# Shaping a Minibinder Against a Bacterial Endonuclease

The target, a bacterial endonuclease or one domain of it: METEDCKGYIYILTTKDNNVLYIGSTVDLKRRLRQHKNGHTIFTHKYHLSKLVWYQEFASISNARIREKQMKKWNRQWKINIINKLNPHWTDLDL

The starting binder, a helical protein of 88 residues: SLKEQLLEVIDEFDFEDPYMLAAAHIAIAAMDELKARGLSESEENLRALARKHLEKDAREDGVSPSSEEYREVLERLDEIIDEFFARQ

Computed backbone of the complex, before any changes:
Amino acid sequence: METEDCKGYIYILTTKDNNVLYIGSTVDLKRRLRQHKNGHTIFTHKYHLSKLVWYQEFASISNARIREKQMKKWNRQWKINIINKLNPHWTDLDL
Amino acid sequence: SLKEQLLEVIDEFDFEDPYMLAAAHIAIAAMDELKARGLSESEENLRALARKHLEKDAREDGVSPSSEEYREVLERLDEIIDEFFARQ
């Protein structure tokens, strides 16, 4: 039995003020979002990076990771452009 | 704008590091105050405002300036500001 191909996701998180844009990839988007919401220290608990503003599913996590590396090299405006296309009001997609 | 240039620098840092995330928020707040007050956009002014915001946030959370958390955030804050002005 061949190993089943593992789906993957690329996602962009931002702060409540839409200032920081963080790109990540994962095989389990819901679990990763919970980790971003829960992994705080005492001093850092008020600095949140958990608003999901964009994501894309890939048939292979390996392809998602390649795309993630490419997207991390984008200037900020290119990241803003893809968010504006899919989610023009920058609402939390909260899966 | 100068803020957009700061945000470009900030986006390149690792935010699995929660101290870096805190430092980024503080650097942004410092830049916002610098622009709102019309201060010259010097390294000295931005660093002073960044220290002011760090001290305020730490005081609000009961975090001592001698604590490890304070020092970790301060180190990252200095890294962000250093990188920002290295690109000027």

The site on the target consisted largely of loops. One stretch carried Asn19 and Val20 and led into the strand residues Leu21 and Tyr22. Another ran from Ile42 to Leu49 and presented the aromatic rings of Phe43 and Tyr47, while a helix supplied the positively charged Arg76 and Lys79.

Every structure and effect on binding described here came from a predictive model, and none was measured. Each step was compared with the baseline, the best design up to that point.

## E16G

Glu16, in a binder loop, formed a hydrogen bond with the target's Tyr22. With glycine there, predicted binding was weaker, and the change was dropped. Gly16 only grazed Tyr22, so the lost hydrogen bond, or a looser loop, may have been responsible.

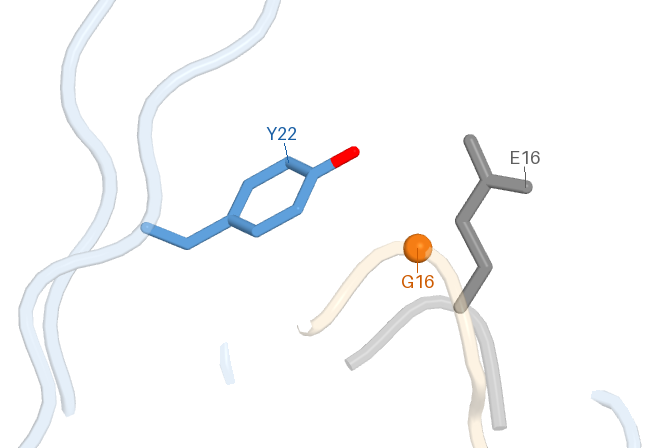
E16G beside target Tyr22, with the old side chain in gray, the new one in orange and target residues in blue. In every panel, a dashed line is a polar contact in that particular model; the discussion ignores those that don't recur across predictions.

## E69P

Glu69, in the binder's fourth helix, lay at the fringe of target Thr41, Ile42 and Phe43. The proline variant ranked better and became the baseline. Pro69 packed against Ile42 and Phe43, and binder Tyr19 and Ala22 took over contact with Phe43 from Leu54, Ala58 and Asp61. A compact nonpolar ring probably suited this hydrophobic patch better than a carboxylate did.

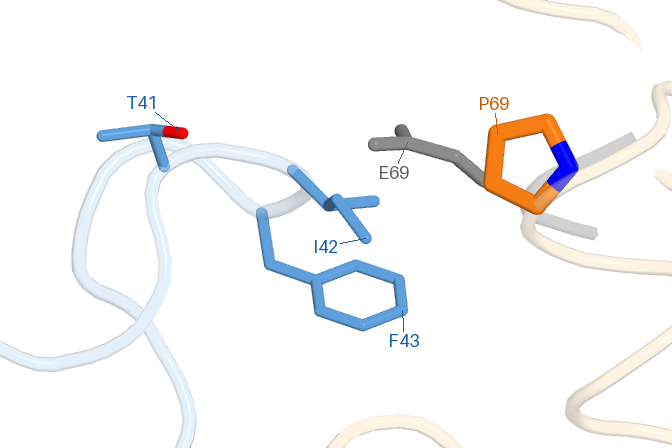
E69P with target Thr41, Ile42 and Phe43.

## E16L + L21A + H25R

Binder Glu16 bonded to target Tyr22 and Arg32, binder Leu21 rested on target Tyr47 and Leu49, and binder His25 met Tyr47 and the backbone of His48. By the model, the triple variant was far less likely to bind, and it was set aside. It had no reliable docked position. Polar bonds and hydrophobic bulk had been removed together, so no single change could be blamed.

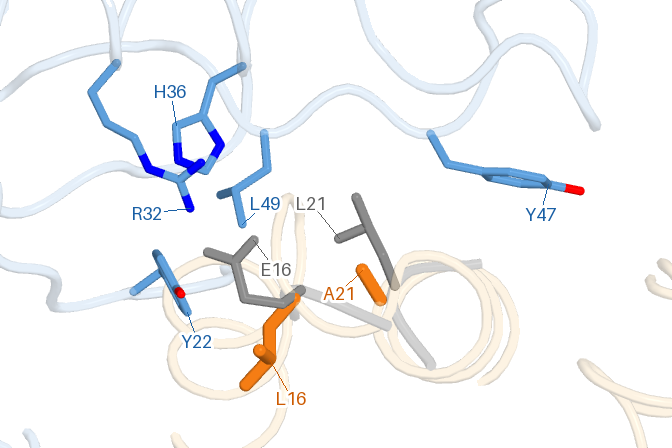
E16L and L21A, overlaid on the earlier pose, with target Tyr22, Arg32, Tyr47 and Leu49.

## F15K + I28V + E60L

The binder's Phe15 covered target Val20, Tyr22 and Leu49, its Ile28 touched target Asn19, and its Glu60 paired with target Lys46. This combination ranked far worse and was discarded. The model could not place it with confidence. A charge against nonpolar residues and a lost salt bridge were both plausible causes.

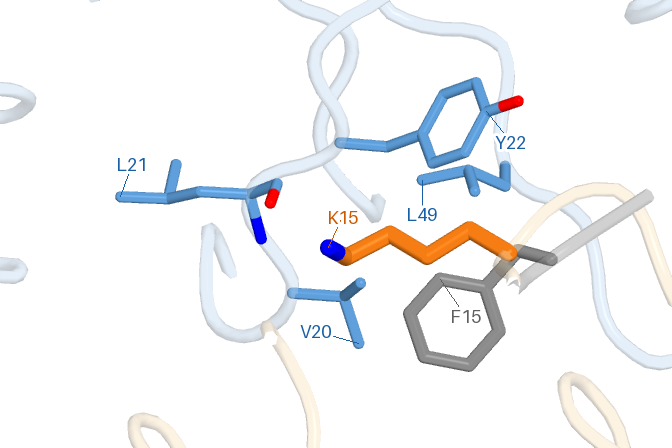
F15K, overlaid on the earlier pose, with target Val20, Tyr22 and Leu49.

## P69Y

Binder Pro69 sat against target Ile42 and Phe43. Tyrosine in its place was expected to hurt greatly, and proline stayed. No dependable complex emerged. Since glutamate had also done less well than proline, the position seemed to prefer a small nonpolar residue, or proline's constraint on the backbone.

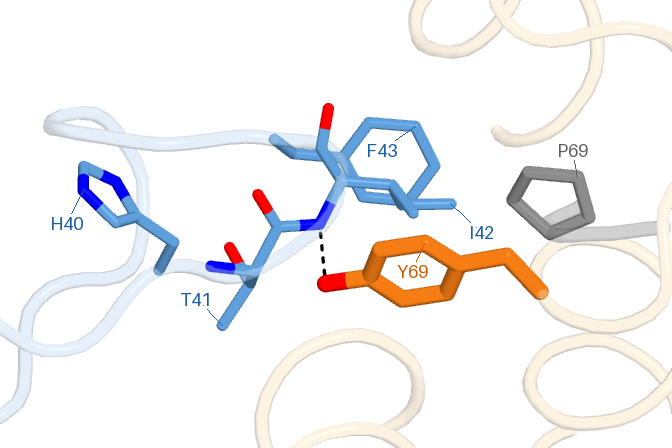
P69Y near target His40, Thr41, Ile42 and Phe43.

## L7K + H25V + I28L

Binder Leu7 lay against target Asn19 and Arg76, binder His25 against target Tyr47 and the His48 backbone, and binder Ile28 against Asn19. Together the changes weakened predicted binding and were not kept. Val25 and Leu28 still packed, but the hydrogen bond to His48 was gone, and Lys7 brought a positive charge close to Arg76. Repulsion was a likely contributor, though it was not isolated.

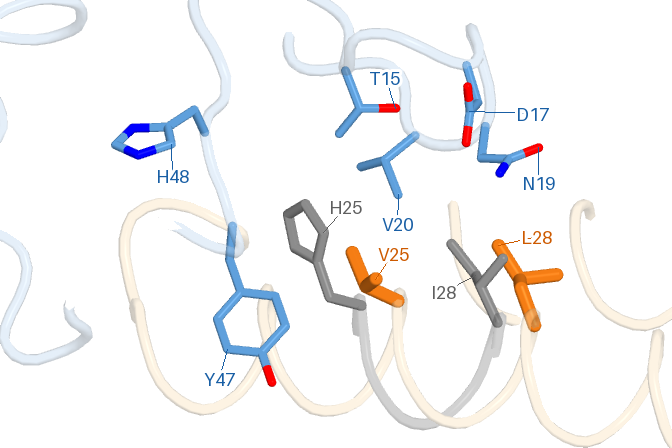
H25V and I28L with target Asn19, Val20, Tyr47 and His48.

## E8K + P18G + D57E

Binder Glu8 bonded to the backbone of target Arg76, binder Pro18 touched target His40, and binder Asp57 formed hydrogen bonds with target Lys46 and Tyr47. The variant ranked far worse and was abandoned. Lys8 made no lasting contact, Gly18 hardly reached the target, and Glu57 traded the hydrogen bonds for a salt bridge to Lys46. The cost may have been spread over all three positions.

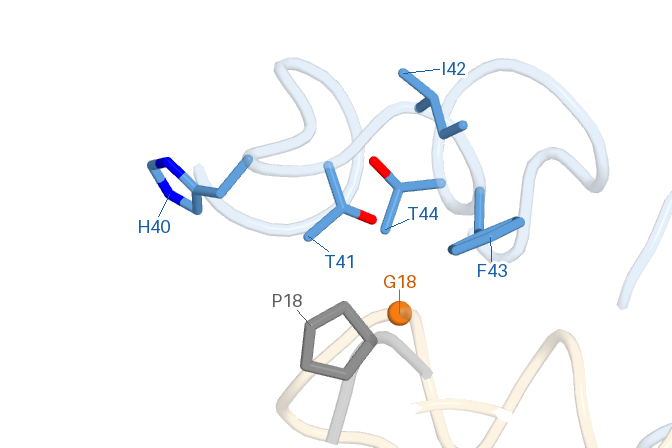
P18G facing the target loop from His40 to Thr44.

## D11W

Asp11, in the binder's first helix, formed a salt bridge with target Arg76 and a hydrogen bond with the backbone of target Leu21. Tryptophan made binding less likely by the model, so aspartate remained. Trp11 bonded to the backbone of target Asn19 and spread over target Leu21, Arg76, Lys79 and Ile80. On this basic surface, broader packing apparently did not repay the loss of a negative charge.

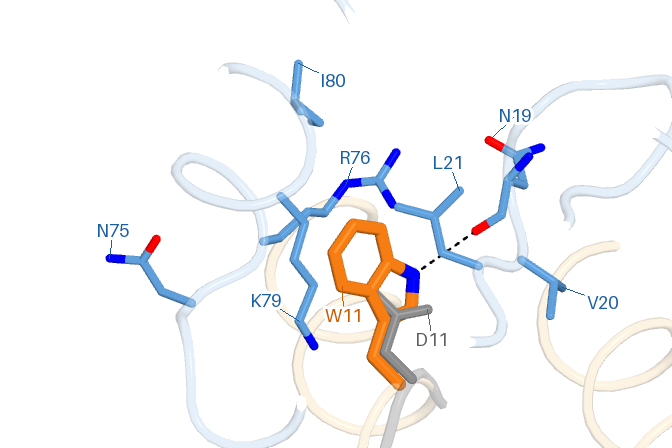
D11W among target Asn19, Leu21, Arg76, Lys79 and Ile80.

## L7M

Binder Leu7 packed against target Asn19 and Arg76. Methionine left the ranking about the same and was not adopted. It touched the same residues, which suggested that either uncharged, nonpolar chain could do the job.

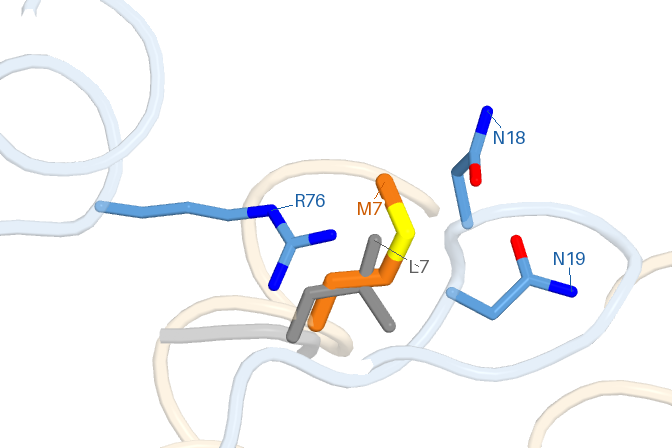
L7M with target Asn18, Asn19 and Arg76.

## I28R

Ile28, in the binder's second helix, leaned on target Asn19. Predicted binding was much weaker with arginine, and the baseline stood. The model found no convincing arrangement of the pair. The modest original contact did not explain so large an effect, although a long charged chain might have disturbed the binder's own packing.

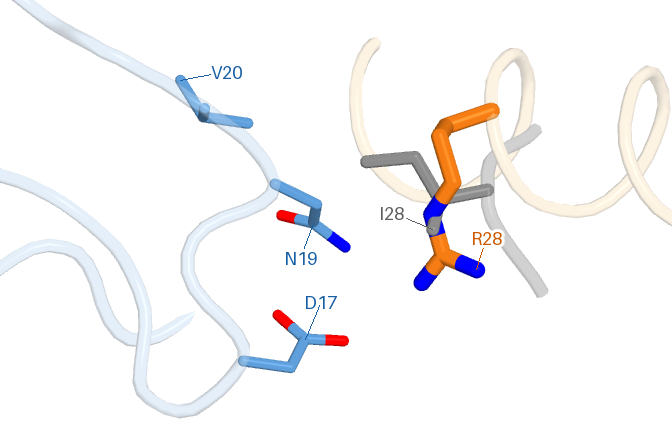
I28R near target Asp17, Asn19 and Val20.

## F15Y

Binder Phe15 lay across target Val20, Tyr22 and Leu49. Tyrosine was expected to make little difference and was not carried forward. Its ring kept the same partners, so the hydroxyl seemed to be tolerated, although binder Glu16 lost its hydrogen bond to Tyr22.

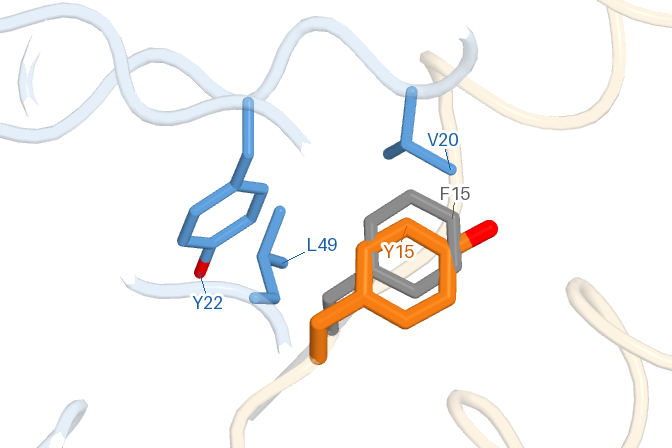
F15Y against target Val20, Tyr22 and Leu49.

## D61Y

Asp61, in the binder's third helix, formed a salt bridge with target Lys46. The tyrosine variant ranked far worse and was rejected. Tyr61 packed on target Ile42 and Lys46, while binder Tyr19 lost its hold on Ile42 and Phe43. Because binder Asp57 picked up a salt bridge to Lys46, disrupted packing may have mattered more than the missing charge.

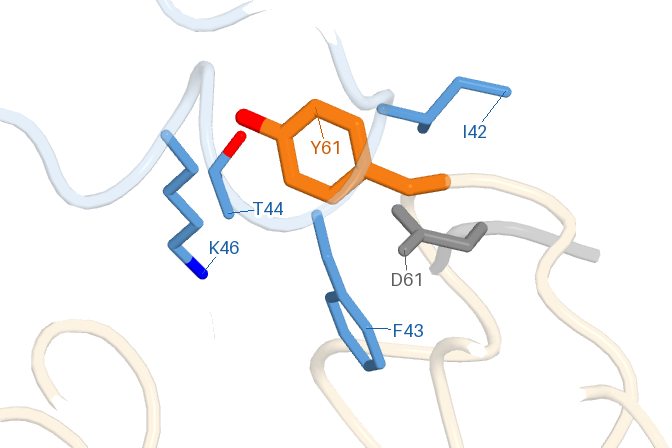
D61Y with target Ile42, Phe43, Thr44 and Lys46.

## L21M

The binder's Leu21 nestled against target Tyr47 and Leu49. Methionine was expected to hurt, and leucine was retained. Met21 kept both partners, so the contacts alone did not account for the result. Leucine's branched, less flexible chain may simply have fitted better.

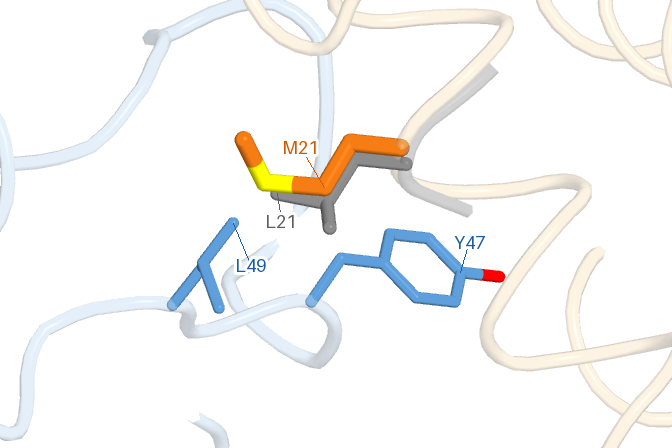
L21M against target Tyr47 and Leu49.

## F15T

Binder Phe15 still spanned target Val20, Tyr22 and Leu49. Threonine strengthened predicted binding and entered the baseline. Of those partners, the binder's new Thr15 kept only Val20. Elsewhere, binder Asp11 gained a salt bridge to target Lys79, binder Glu16 packed on target Tyr22 and binder Pro18 on target Ile42, while several backbone hydrogen bonds disappeared. Removing the ring, which tyrosine had preserved, may have let the binder settle differently.

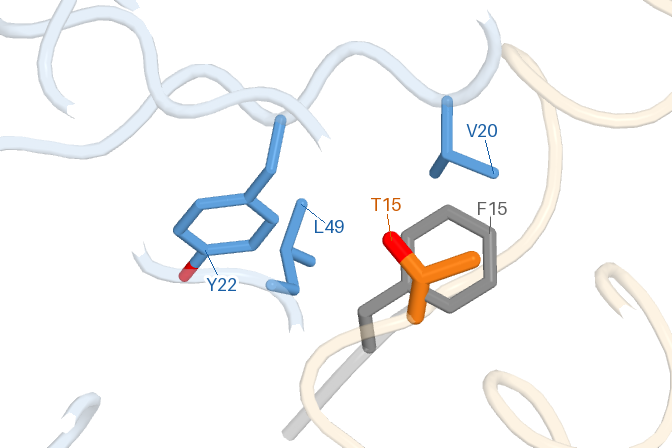
F15T with target Val20, Tyr22 and Leu49.

## E8Q + D57A + P69Y

Binder Glu8 touched target Arg76, binder Asp57 touched target His45 and bonded to Tyr47, and binder Pro69 packed on target Ile42. The model judged this variant far less likely to bind, and it went no further. Gln8 bonded to the Arg76 backbone and Ala57 met Phe43, but the hydrogen bond from position 57 to Tyr47 was lost. Tyr69 scarcely reached Ile42, and binder Tyr19 and Tyr70 left Phe43. P69Y had been damaging alone and was a likely contributor here.

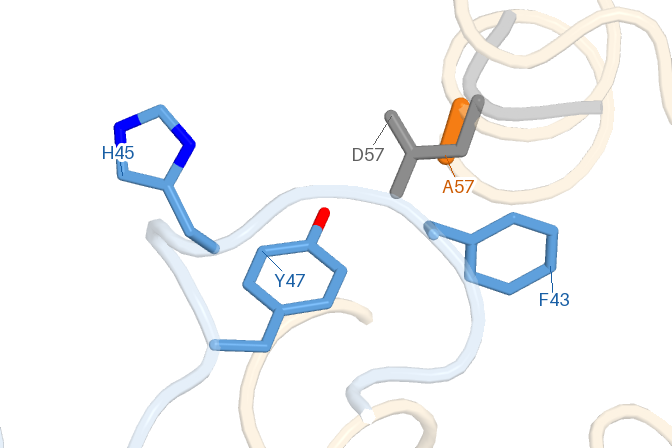
D57A with target Phe43, His45 and Tyr47.

## D57H + E60T + D61T

Among these acidic binder residues, Asp57 bonded to target Tyr47, Glu60 skimmed target Thr44 and His45, and Asp61 formed hydrogen bonds with both Thr44 and His45. Replacing all three ranked far worse, so the acids stayed. His57 still bonded to Tyr47, but Thr60 had no stable partner and Thr61 only packed on target Phe43. Binder Tyr19 again lost Ile42 and Phe43. That shift, the lost Asp61 bonds or the reduced negative charge could each have contributed.

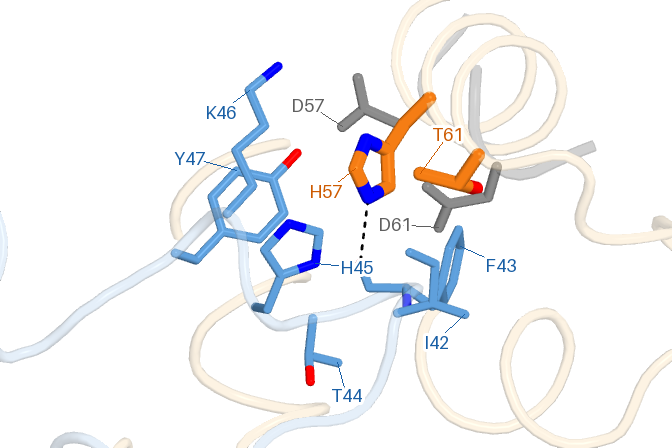
D57H and D61T along the target loop from Ile42 to Tyr47.

## H25A

Binder His25 now packed only on target Tyr47. With alanine, predicted binding was essentially unchanged, and histidine was kept. Ala25 still reached Tyr47, suggesting that the imidazole ring added little in this baseline.

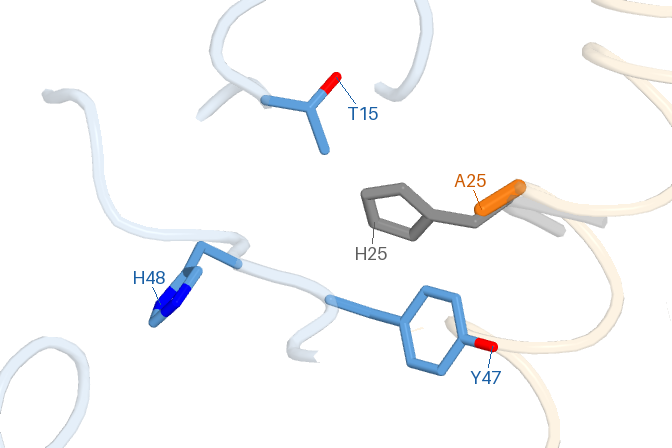
H25A near target Thr15, Tyr47 and His48.

## L2M

Leu2, at the start of the binder's first helix, had no persistent contact with the target. The methionine variant ranked about the same and was not taken up. Met2 likewise stayed clear of the target, consistent with a conservative change outside the interface.

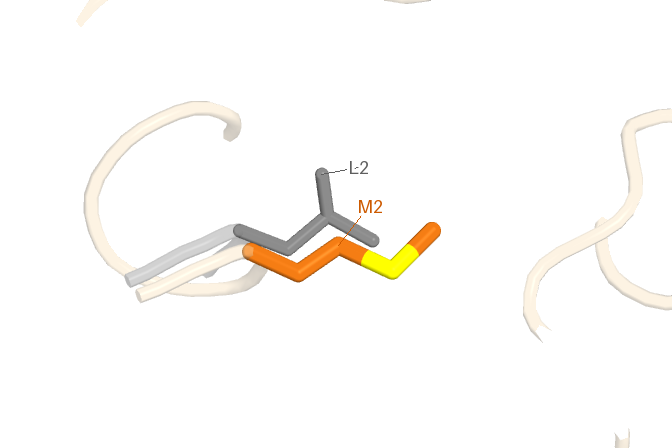
L2M, with no target residue near enough to be drawn.

## L2M + E16G + S42N

Binder Leu2 and Ser42 had no regular target partners, whereas binder Glu16 packed on and bonded to target Tyr22 and paired with target Arg32. The combination was expected to help and became the baseline. Met2 and Asn42 remained off the interface and Gly16 just brushed Tyr22, so the contacts did not explain the gain. L2M alone had been neutral, and E16G had ranked worse in the starting design. Glycine may have suited the loop once its neighbor was threonine, or Asn42 may have acted indirectly, but the effects were not separated.

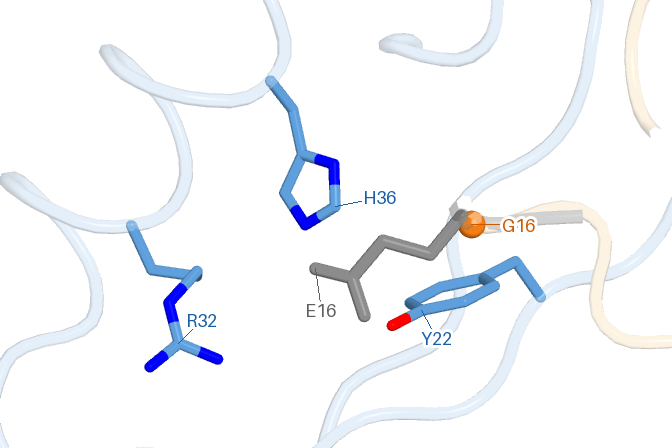
E16G with target Tyr22, Arg32 and His36.

## The resulting design

The best design overall carried L2M + F15T + E16G + S42N + E69P. It ranked far better than the start, and its interface was predicted with confidence.

Its sequence: SMKEQLLEVIDEFDTGDPYMLAAAHIAIAAMDELKARGLSENEENLRALARKHLEKDAREDGVSPSSEPYREVLERLDEIIDEFFARQ

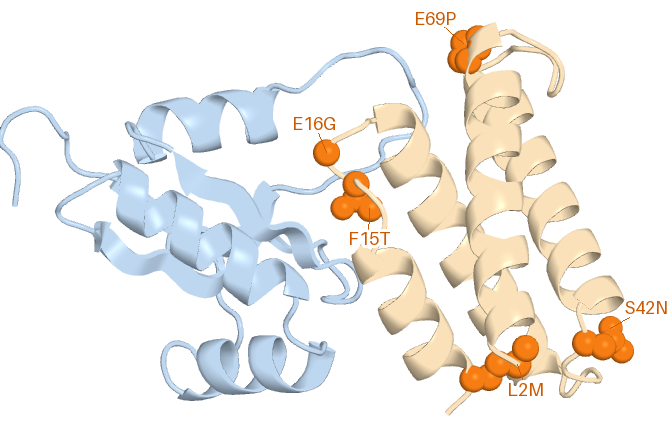
The whole final complex, with the target in pale blue, the binder in pale orange and the side chains that differ from the start as orange spheres.

## What the predictions favored

The predictions favored close nonpolar packing around the target's Ile42, Phe43, Tyr47 and Leu49. Binder Pro18, Tyr19, Ala22, Pro69, Tyr70 and Val73 covered the Ile42 and Phe43 patch, with proline preferred at 69 over glutamate or tyrosine. Against Tyr47 and Leu49, leucine was preferred to methionine at binder position 21, while position 25 accepted alanine. Binder Asp57 and Tyr70 supplied hydrogen bonds to Tyr47.

Opposite target Arg76 and Lys79, the model favored the negative charge of binder Asp11, with Glu8 packed alongside and leucine or methionine at position 7. Near target Asn19 and Val20, it favored keeping binder Ile28 and placing a small threonine at 15 in place of an aromatic ring. The value of glycine at binder position 16 appeared to depend on the surrounding design.

The changes to avoid, by these predictions, were bulky aromatics at binder positions 11, 61 and 69, and arginine at 28. Lysine facing Arg76 and removal of the third helix's acids were also suspect, though tested only in combinations. A larger side chain was not expected to help merely because it touched more of the target.